The target is a site-specific DNA-methyltransferase (adenine-specific) from Bacteroidales.

Target sequence: MNPQNAIKVLQDQIEKLGAKDFDLNAWKNFTILLLERIFGHKTQKVEAIQKIKYDQGSWVLRDETGYTNSMEACKKLGREILEEAIVELEAFGAPEETGNTIPFEIILDALQDELTGSQFREIKKALEEERQIKDLQKILVTKLKGFGSESVYAIVANILSNEEVIKNLHS

Starting minibinder: GLEENLARLLVLLVTQPPGTIDFQEEQKDILEEIRDDLAEEEGTPEAMRAARRRRPRRRRRRARRAARAQ

Structure prediction before any mutation:
Amino acid sequence: MNPQNAIKVLQDQIEKLGAKDFDLNAWKNFTILLLERIFGHKTQKVEAIQKIKYDQGSWVLRDETGYTNSMEACKKLGREILEEAIVELEAFGAPEETGNTIPFEIILDALQDELTGSQFREIKKALEEERQIKDLQKILVTKLKGFGSESVYAIVANILSNEEVIKNLHS
Amino acid sequence: GLEENLARLLVLLVTQPPGTIDFQEEQKDILEEIRDDLAEEEGTPEAMRAARRRRPRRRRRRARRAARAQ
Repeated sequence: MNPQNAIKVLQDQIEKLGAKDFDLNAWKNFTILLLERIFGHKTQKVEAIQKIKYDQGSWVLRDETGYTNSMEACKKLGREILEEAIVELEAFGAPEETGNTIPFEIILDALQDELTGSQFREIKKALEEERQIKDLQKILVTKLKGFGSESVYAIVANILSNEEVIKNLHS
Repeated sequence: GLEENLARLLVLLVTQPPGTIDFQEEQKDILEEIRDDLAEEEGTPEAMRAARRRRPRRRRRRARRAARAQ
């Protein structure tokens, strides 16, 4: 992934911390997906975001690794984690990806090109609300079947006609 | 079928670290299964012609240039 694009995405997530209708769990889930996309699975950055916990009884210290914090403290911690990630991207660039990987953007562009705006938002919402992998798989299959076979056909035809995908399949 | 394998591709992209050998192999396996499902579902060159007509990058660029040359 282009480091400048990764930085932009993380800066946007930092800005969302100031939203009036801020939802910590939704923010955490999407931030984890972004960090995993940029830095990989099971990194320290991902674990740090996972450990952010809001407790309405708020100021109780715990022996466990989870944080029990006010909402302001949760936002500050989330901001600090993402700012550190941005500094790392500025200093070292994104982790190198191999040339045999199809960029995620190709798949997203195919979805966006062939689905209505509302259908595309349903897919994005499902990905943001991700639960267990098996549940996500079932949710996505149900939504894709509901959009209709012509839409799914068009999406996969778009993907398979892409020059990078063709090159990948012949390598 | 197509819905299941497209869902698998989306799940892989949001759950696995990109650039690993395992990710590359799984991505390619899913894309090959999608290609095979598409050929079996249509069983015809029609599906492949539709794919080429919809997204030929060179064709789209030529059409835009022709329109701008008016």

All structures and effects on binding described here are computed predictions, not laboratory measurements.

The first mutant is L6->Y, in binder helix 1, where the leucine rests against target L144 and I155. The substitution is predicted to make binding far weaker, so the starting design remains the baseline. The mutant has no reliably modelled position on the target. A rigid ring with a polar hydroxyl is probably too much for this hydrophobic site.

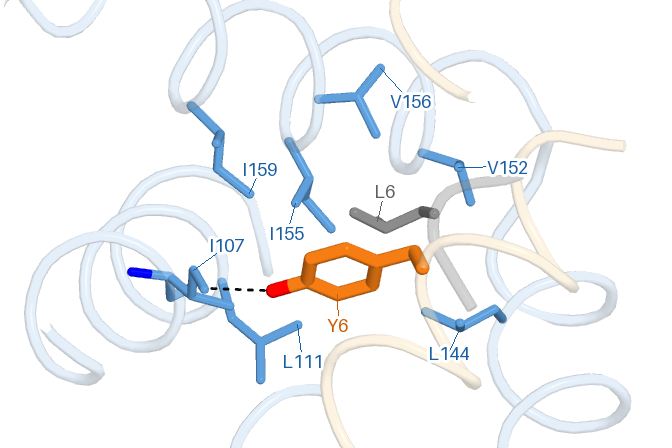
L6->Y near target L144, I155 and I159, with the old side chain gray, the new one orange and target residues blue. Here and below, any dashes link polar atoms that lie close in one sampled model; the text goes by what most predictions agree on, which may be fewer bonds.

Next is E3->W + R8->G + A47->M. In helix 1, E3 touches target L144, K145 and V152, and the R8 backbone hydrogen-bonds to target Q137. In helix 3, the A47 backbone hydrogen-bonds to target Y153. Judged against the baseline, the set confers diminished predicted binding and is dropped. W3 adds target G148 and S149 to its neighbors, but G8 and M47 only graze their partners. The lost hydrogen bonds, or glycine's tendency to loosen a helix, may outweigh the added surface.

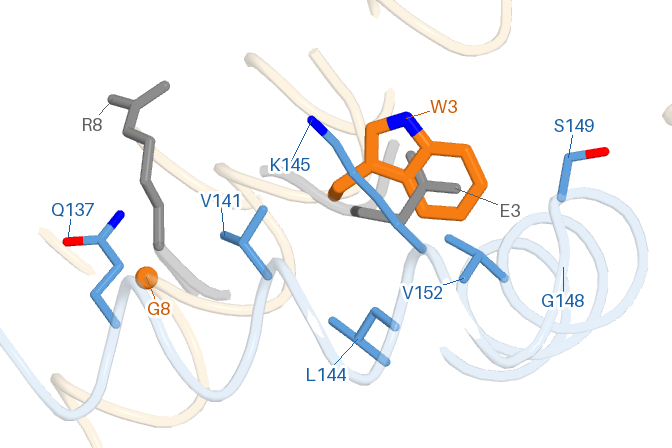
E3->W and R8->G with target Q137, L144, K145 and V152.

In E4->F + E32->N + L38->I, the original E4 has a salt bridge to target K145, a backbone hydrogen bond to Q137 and contact with V141. In helix 2, E32 skims target L169 and L38 meets target Y153 and V156. If tested, this mutant should come out behind the baseline, which stays. F4 merely leans on target Q137, and binder R8 loses its bond to that residue. The other two positions keep their partners, so the polar losses around position 4 are the likeliest cause.

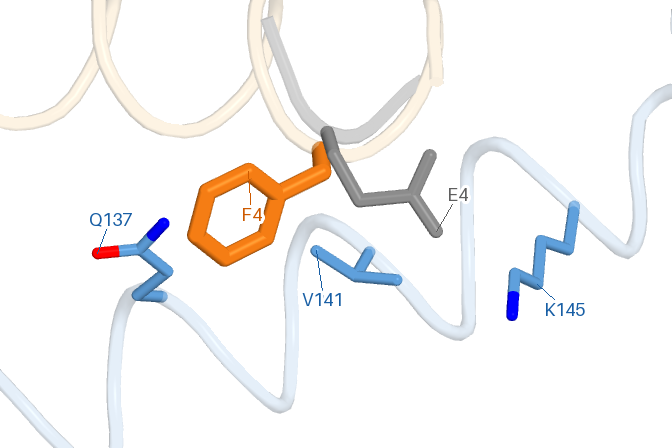
E4->F with target Q137, V141 and K145.

E4->Q + G19->S + A51->R changes the same glutamate, a loop glycine faintly touching target E97, T98 and T101, and a helix 3 alanine with no stable partner. Modelled binding is about the same, and the set is not kept. Q4 retains the backbone bond and packing but lacks the salt bridge, while S19 reaches target E96 and R51 reaches target A157. Either the salt bridge matters little or the new contacts offset its loss.

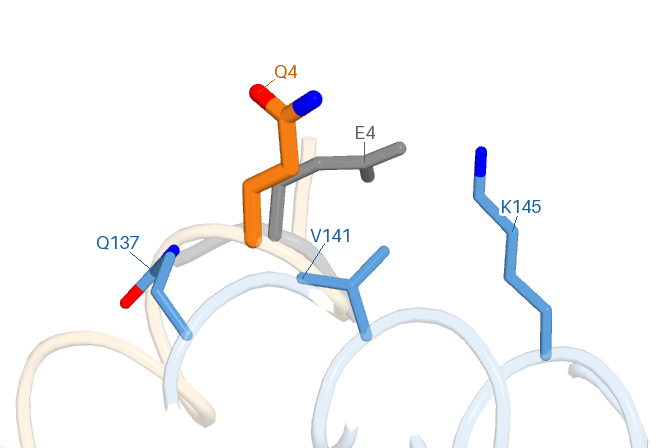
E4->Q with target Q137, V141 and K145.

A7->D + T20->N + Q27->L spans two helices and the loop between them. A7 sits against target L140, T20 has no lasting contact, and Q27 hydrogen-bonds to the backbone of target I102. Relative to the baseline, predicted binding is greatly diminished, and the mutant is discarded. No dependable bound arrangement emerges. Putting a charge against a leucine and removing the glutamine's hydrogen bond could each be costly, but their effects cannot be separated.

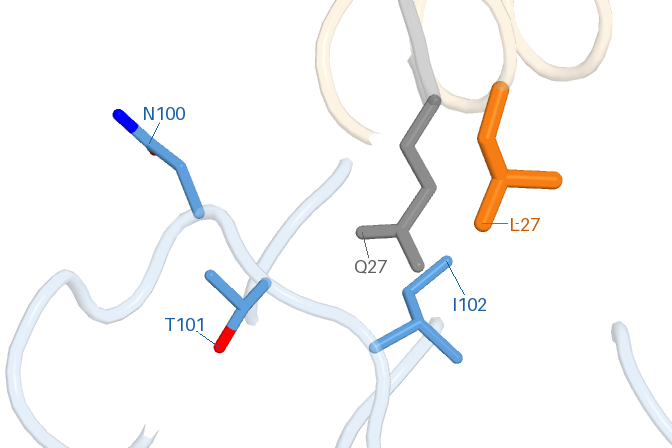
Q27->L with target N100, T101 and I102.

Q24->K replaces a helix 2 glutamine that hydrogen-bonds to target T98 and touches N100. In a test it should come out level with the baseline, so it is not adopted. The binder shifts, and K24 lies along target N100 and T101 without the hydrogen bond. This target loop seems to accept either long polar side chain.

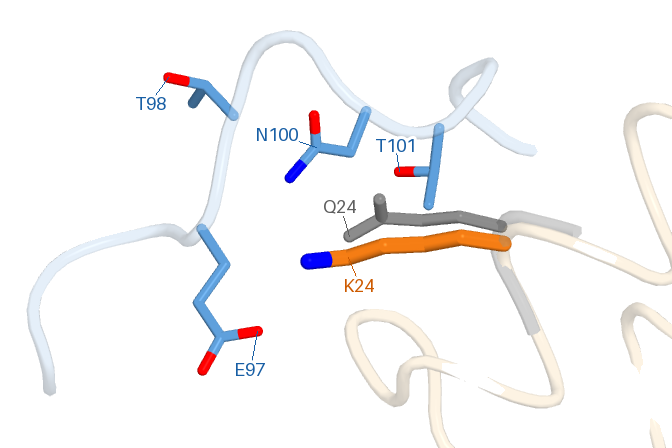
Q24->K with target E97, T98, N100 and T101.

V14->W enlarges a residue near the end of helix 1 that contacts target L33 and L127. It makes predicted binding essentially no different, and valine stays. W14 spreads over target F104, L127 and E128 and hydrogen-bonds to the L127 backbone, while helix 2 also gains contacts. The contacts do not explain why this brings no benefit.

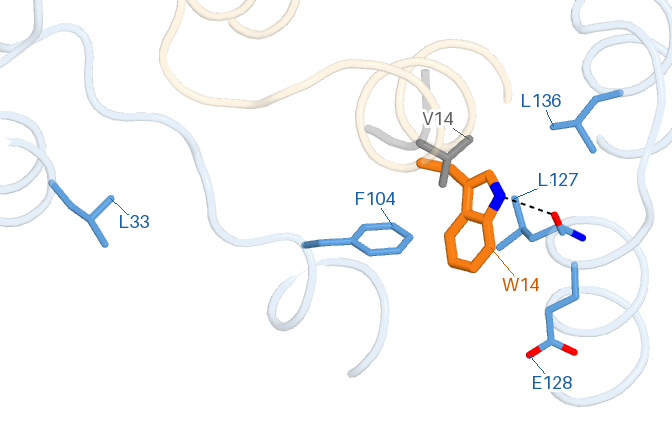
V14->W with target L33, F104, L127 and E128.

G1->S + L13->Y + Q24->K alters the unengaged N-terminus, a helix 1 leucine lying on target F104 and I107, and the glutamine bonded to target T98. Judged against the baseline, it confers improved predicted binding, and all three substitutions enter the new baseline. Y13 keeps the leucine's partners, adds target I102 and P103, and hydrogen-bonds to the I102 backbone. Binder L10 gains target F104, while binder E4 loses its salt bridge. S1 makes no stable contact and K24 hardly any, so the tyrosine is the probable source, its ring and hydroxyl suiting a spot where hydrophobic helix meets loop backbone.

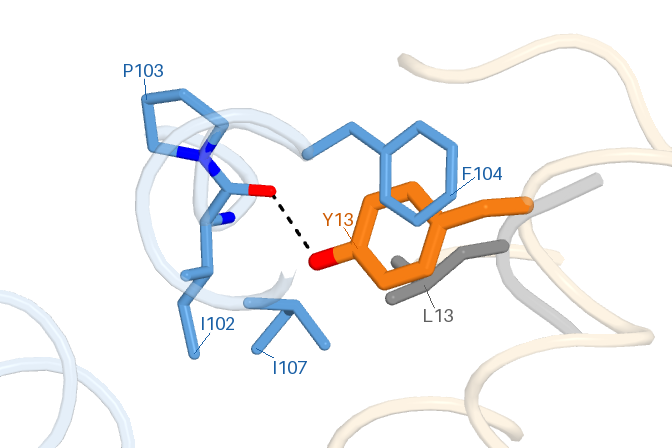
L13->Y with target I102, P103, F104 and I107.

E3->P + R53->Y + R54->Y replaces the glutamate beside target L144, K145 and V152, along with two helix 3 arginines outside the interface. If tested, it should fall far behind the baseline, and it is set aside. The binder docks differently, with P3 against target S149 and Y153 and neither new tyrosine engaged. Proline may reshape the start of helix 1, though the tyrosines could also affect the fold.

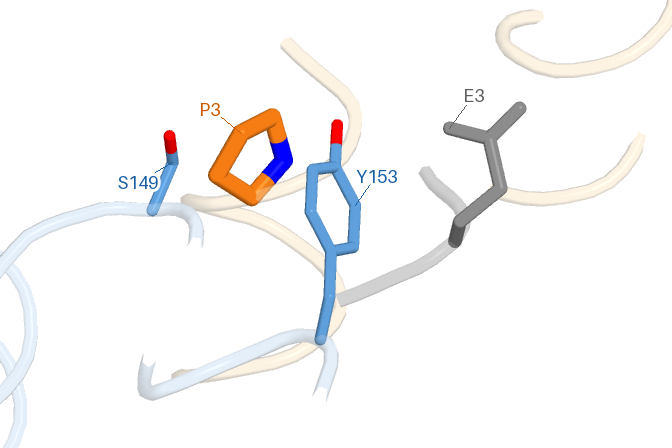
E3->P with target S149 and Y153, the old binder laid onto the new pose.

In T15->E + E41->V + A50->F, T15 of helix 1 contacts target I133, E41 of helix 2 hydrogen-bonds to target Y153, and A50 of helix 3 brushes target A154. The set leaves computed binding about the same and is not retained. E15 only grazes target I133, and V41 and F50 have no regular partners. New contacts from binder V14 to target L136 and binder I21 to target R37 may compensate.

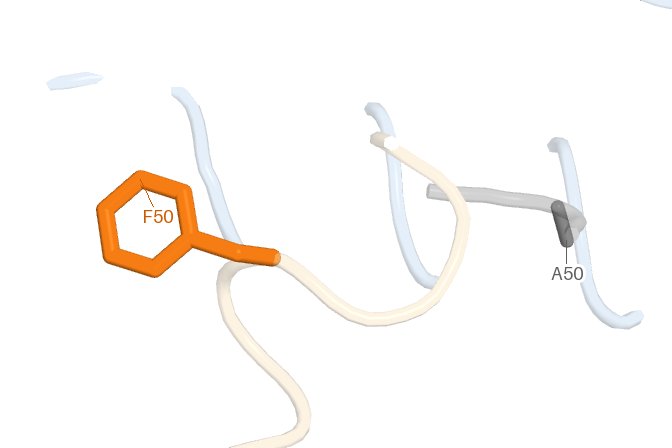
A50->F, the old binder laid onto the new pose, with no target residue near enough to draw.

E4->M + R8->E + L10->Y lies wholly in helix 1. The E4 and R8 backbones hydrogen-bond to target Q137, and L10 nestles among target F104, L111 and L140. Compared with the baseline, the mutant shows diminished predicted binding and is dropped. M4 loses its bond, E8 hydrogen-bonds to target Q137, and Y10 extends to target I123 and L127. Burying a hydroxyl among these hydrophobic residues may be unfavorable, but the loss at position 4 is also a candidate.

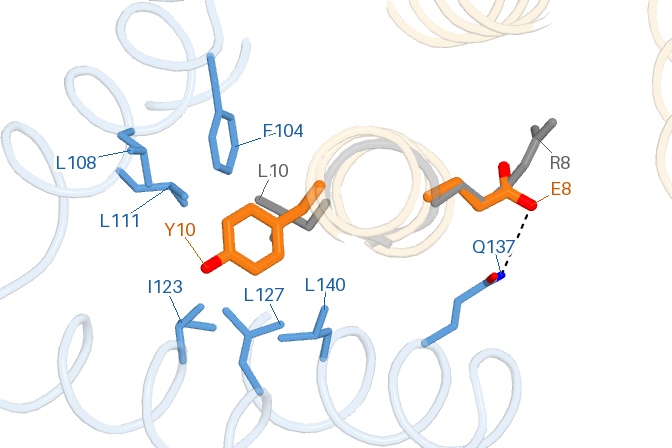
L10->Y and R8->E with target F104, L111, I123, L127, Q137 and L140.

Y13->L takes out the tyrosine that spans target I102, P103, F104 and I107. Tested alone, this reversion should come out behind the baseline, so Y13 stays. Leucine reaches only target F104 and I107, the backbone hydrogen bond disappears, and binder L10 loses target F104. With S1 and K24 unchanged, this isolates the tyrosine's contribution and supports it as the cause of the earlier gain.

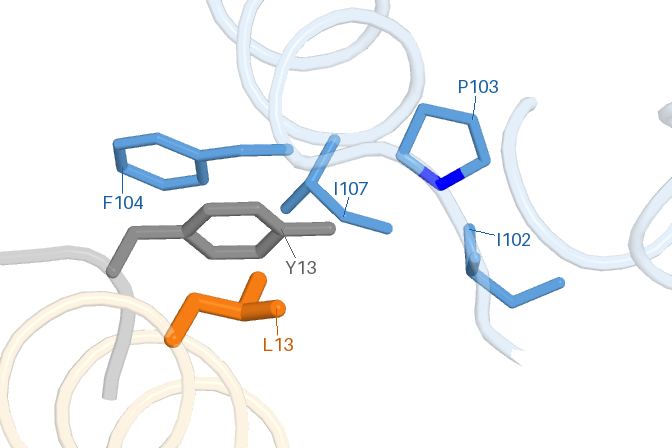
Y13->L with target I102, P103, F104 and I107.

In R8->K + R35->P + A47->K, R8 has its backbone bond to target Q137, R35 lightly touches target L160 and L169, and A47 skims target Y153. The set makes modelled binding far weaker and is discarded. The binder can no longer be placed with confidence. Proline, which lacks a backbone NH, plausibly breaks helix 2, although it is not tested alone.

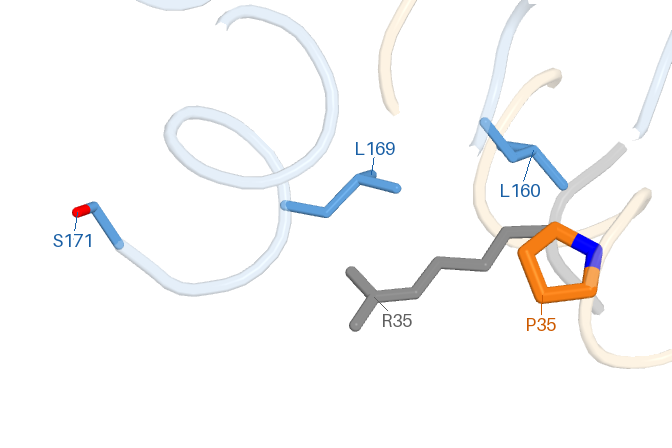
R35->P with target L160, L169 and S171.

P17->E changes the loop after helix 1, where the baseline's proline has no persistent target contact. Judged against that baseline, it confers improved predicted binding and is carried forward. E17 has no steady partner either, but the binder settles into a shifted position. Direct contacts do not account for the gain; a freer loop might let the helices seat better.

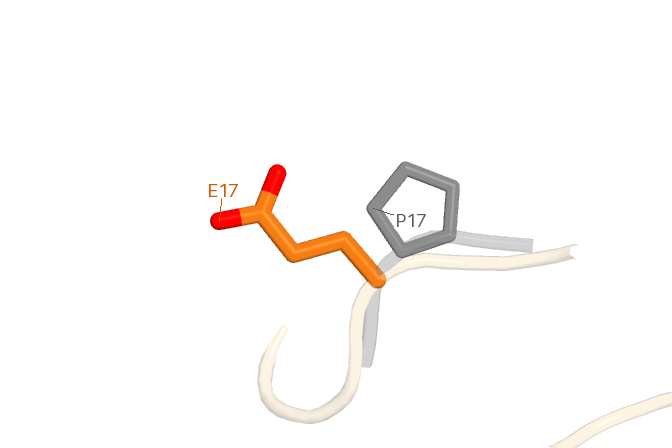
P17->E, with no target residue near enough to draw.

T15->S + R35->L + R59->A replaces the threonine on target I133, the arginine grazing target L160 and L169, and an unengaged helix 4 arginine. If tested, it should finish level with the baseline, which is kept. S15 holds target I133, and L35 meets both target leucines more fully. Helix 4 gains contacts, including a salt bridge from R61 to target E96, but binder I34 loses target L160. The gains and losses may cancel.

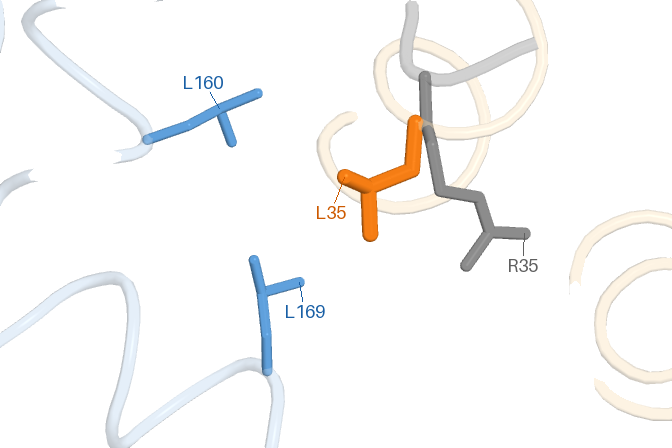
R35->L with target L160 and L169.

L6->M changes the helix 1 leucine set against target L144 and I155. It is predicted to make binding weaker, and leucine stays. M6 keeps target L144 but trades I155 for I159. Since both flexible methionine and bulky tyrosine fare worse, the site appears to prefer leucine's compact, branched shape.

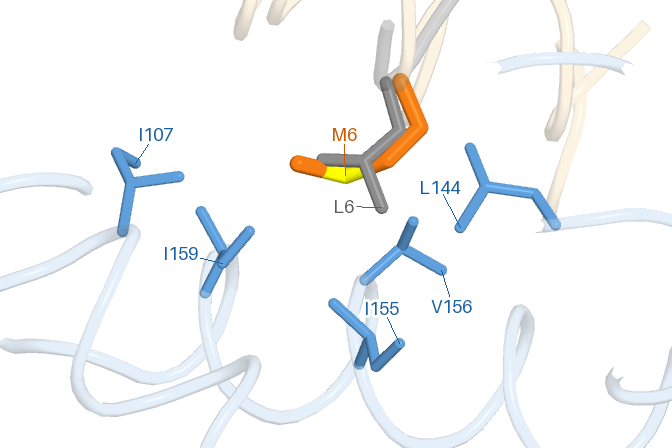
L6->M with target L144, I155 and I159, the old binder laid onto the new pose.

The best design overall carries G1->S + L13->Y + P17->E + Q24->K. Its interface is modelled with confidence, and it is predicted to bind far better than the start.

Final sequence: SLEENLARLLVLYVTQEPGTIDFKEEQKDILEEIRDDLAEEEGTPEAMRAARRRRPRRRRRRARRAARAQ

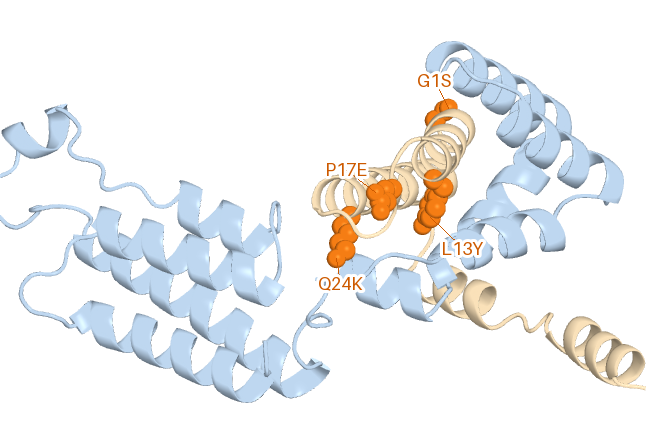
The whole final complex, target pale blue and binder pale orange, with side chains that differ from the start as orange spheres.

The predictions favor two intact binder helices laid across the target's hydrophobic surface. On helix 1, L6 fits target L144 and I155, small A7 faces target L140, and L10 meets target F104, L111, L127 and L140. Position 13 prefers tyrosine to leucine, probably because it both packs and hydrogen-bonds to the backbone of target I102. On helix 2, Q27 bonds to that same residue's backbone, while aliphatic L31, I34 and L38 cover target Y153, V156, L160, V165 and L169. In the connecting loop, glutamate is favored over proline at position 17. Binder positions 14, 15 and 24 tolerate the changes tried, and extra contacts alone do not ensure a predicted gain.

The predictions disfavor tyrosine or methionine at binder position 6. Less certainly, since the evidence comes from combined substitutions, they also argue against proline at 3 or 35, hydrophobic replacements for polar 4 or 27, aspartate at 7, glycine at 8 and tyrosine at 10.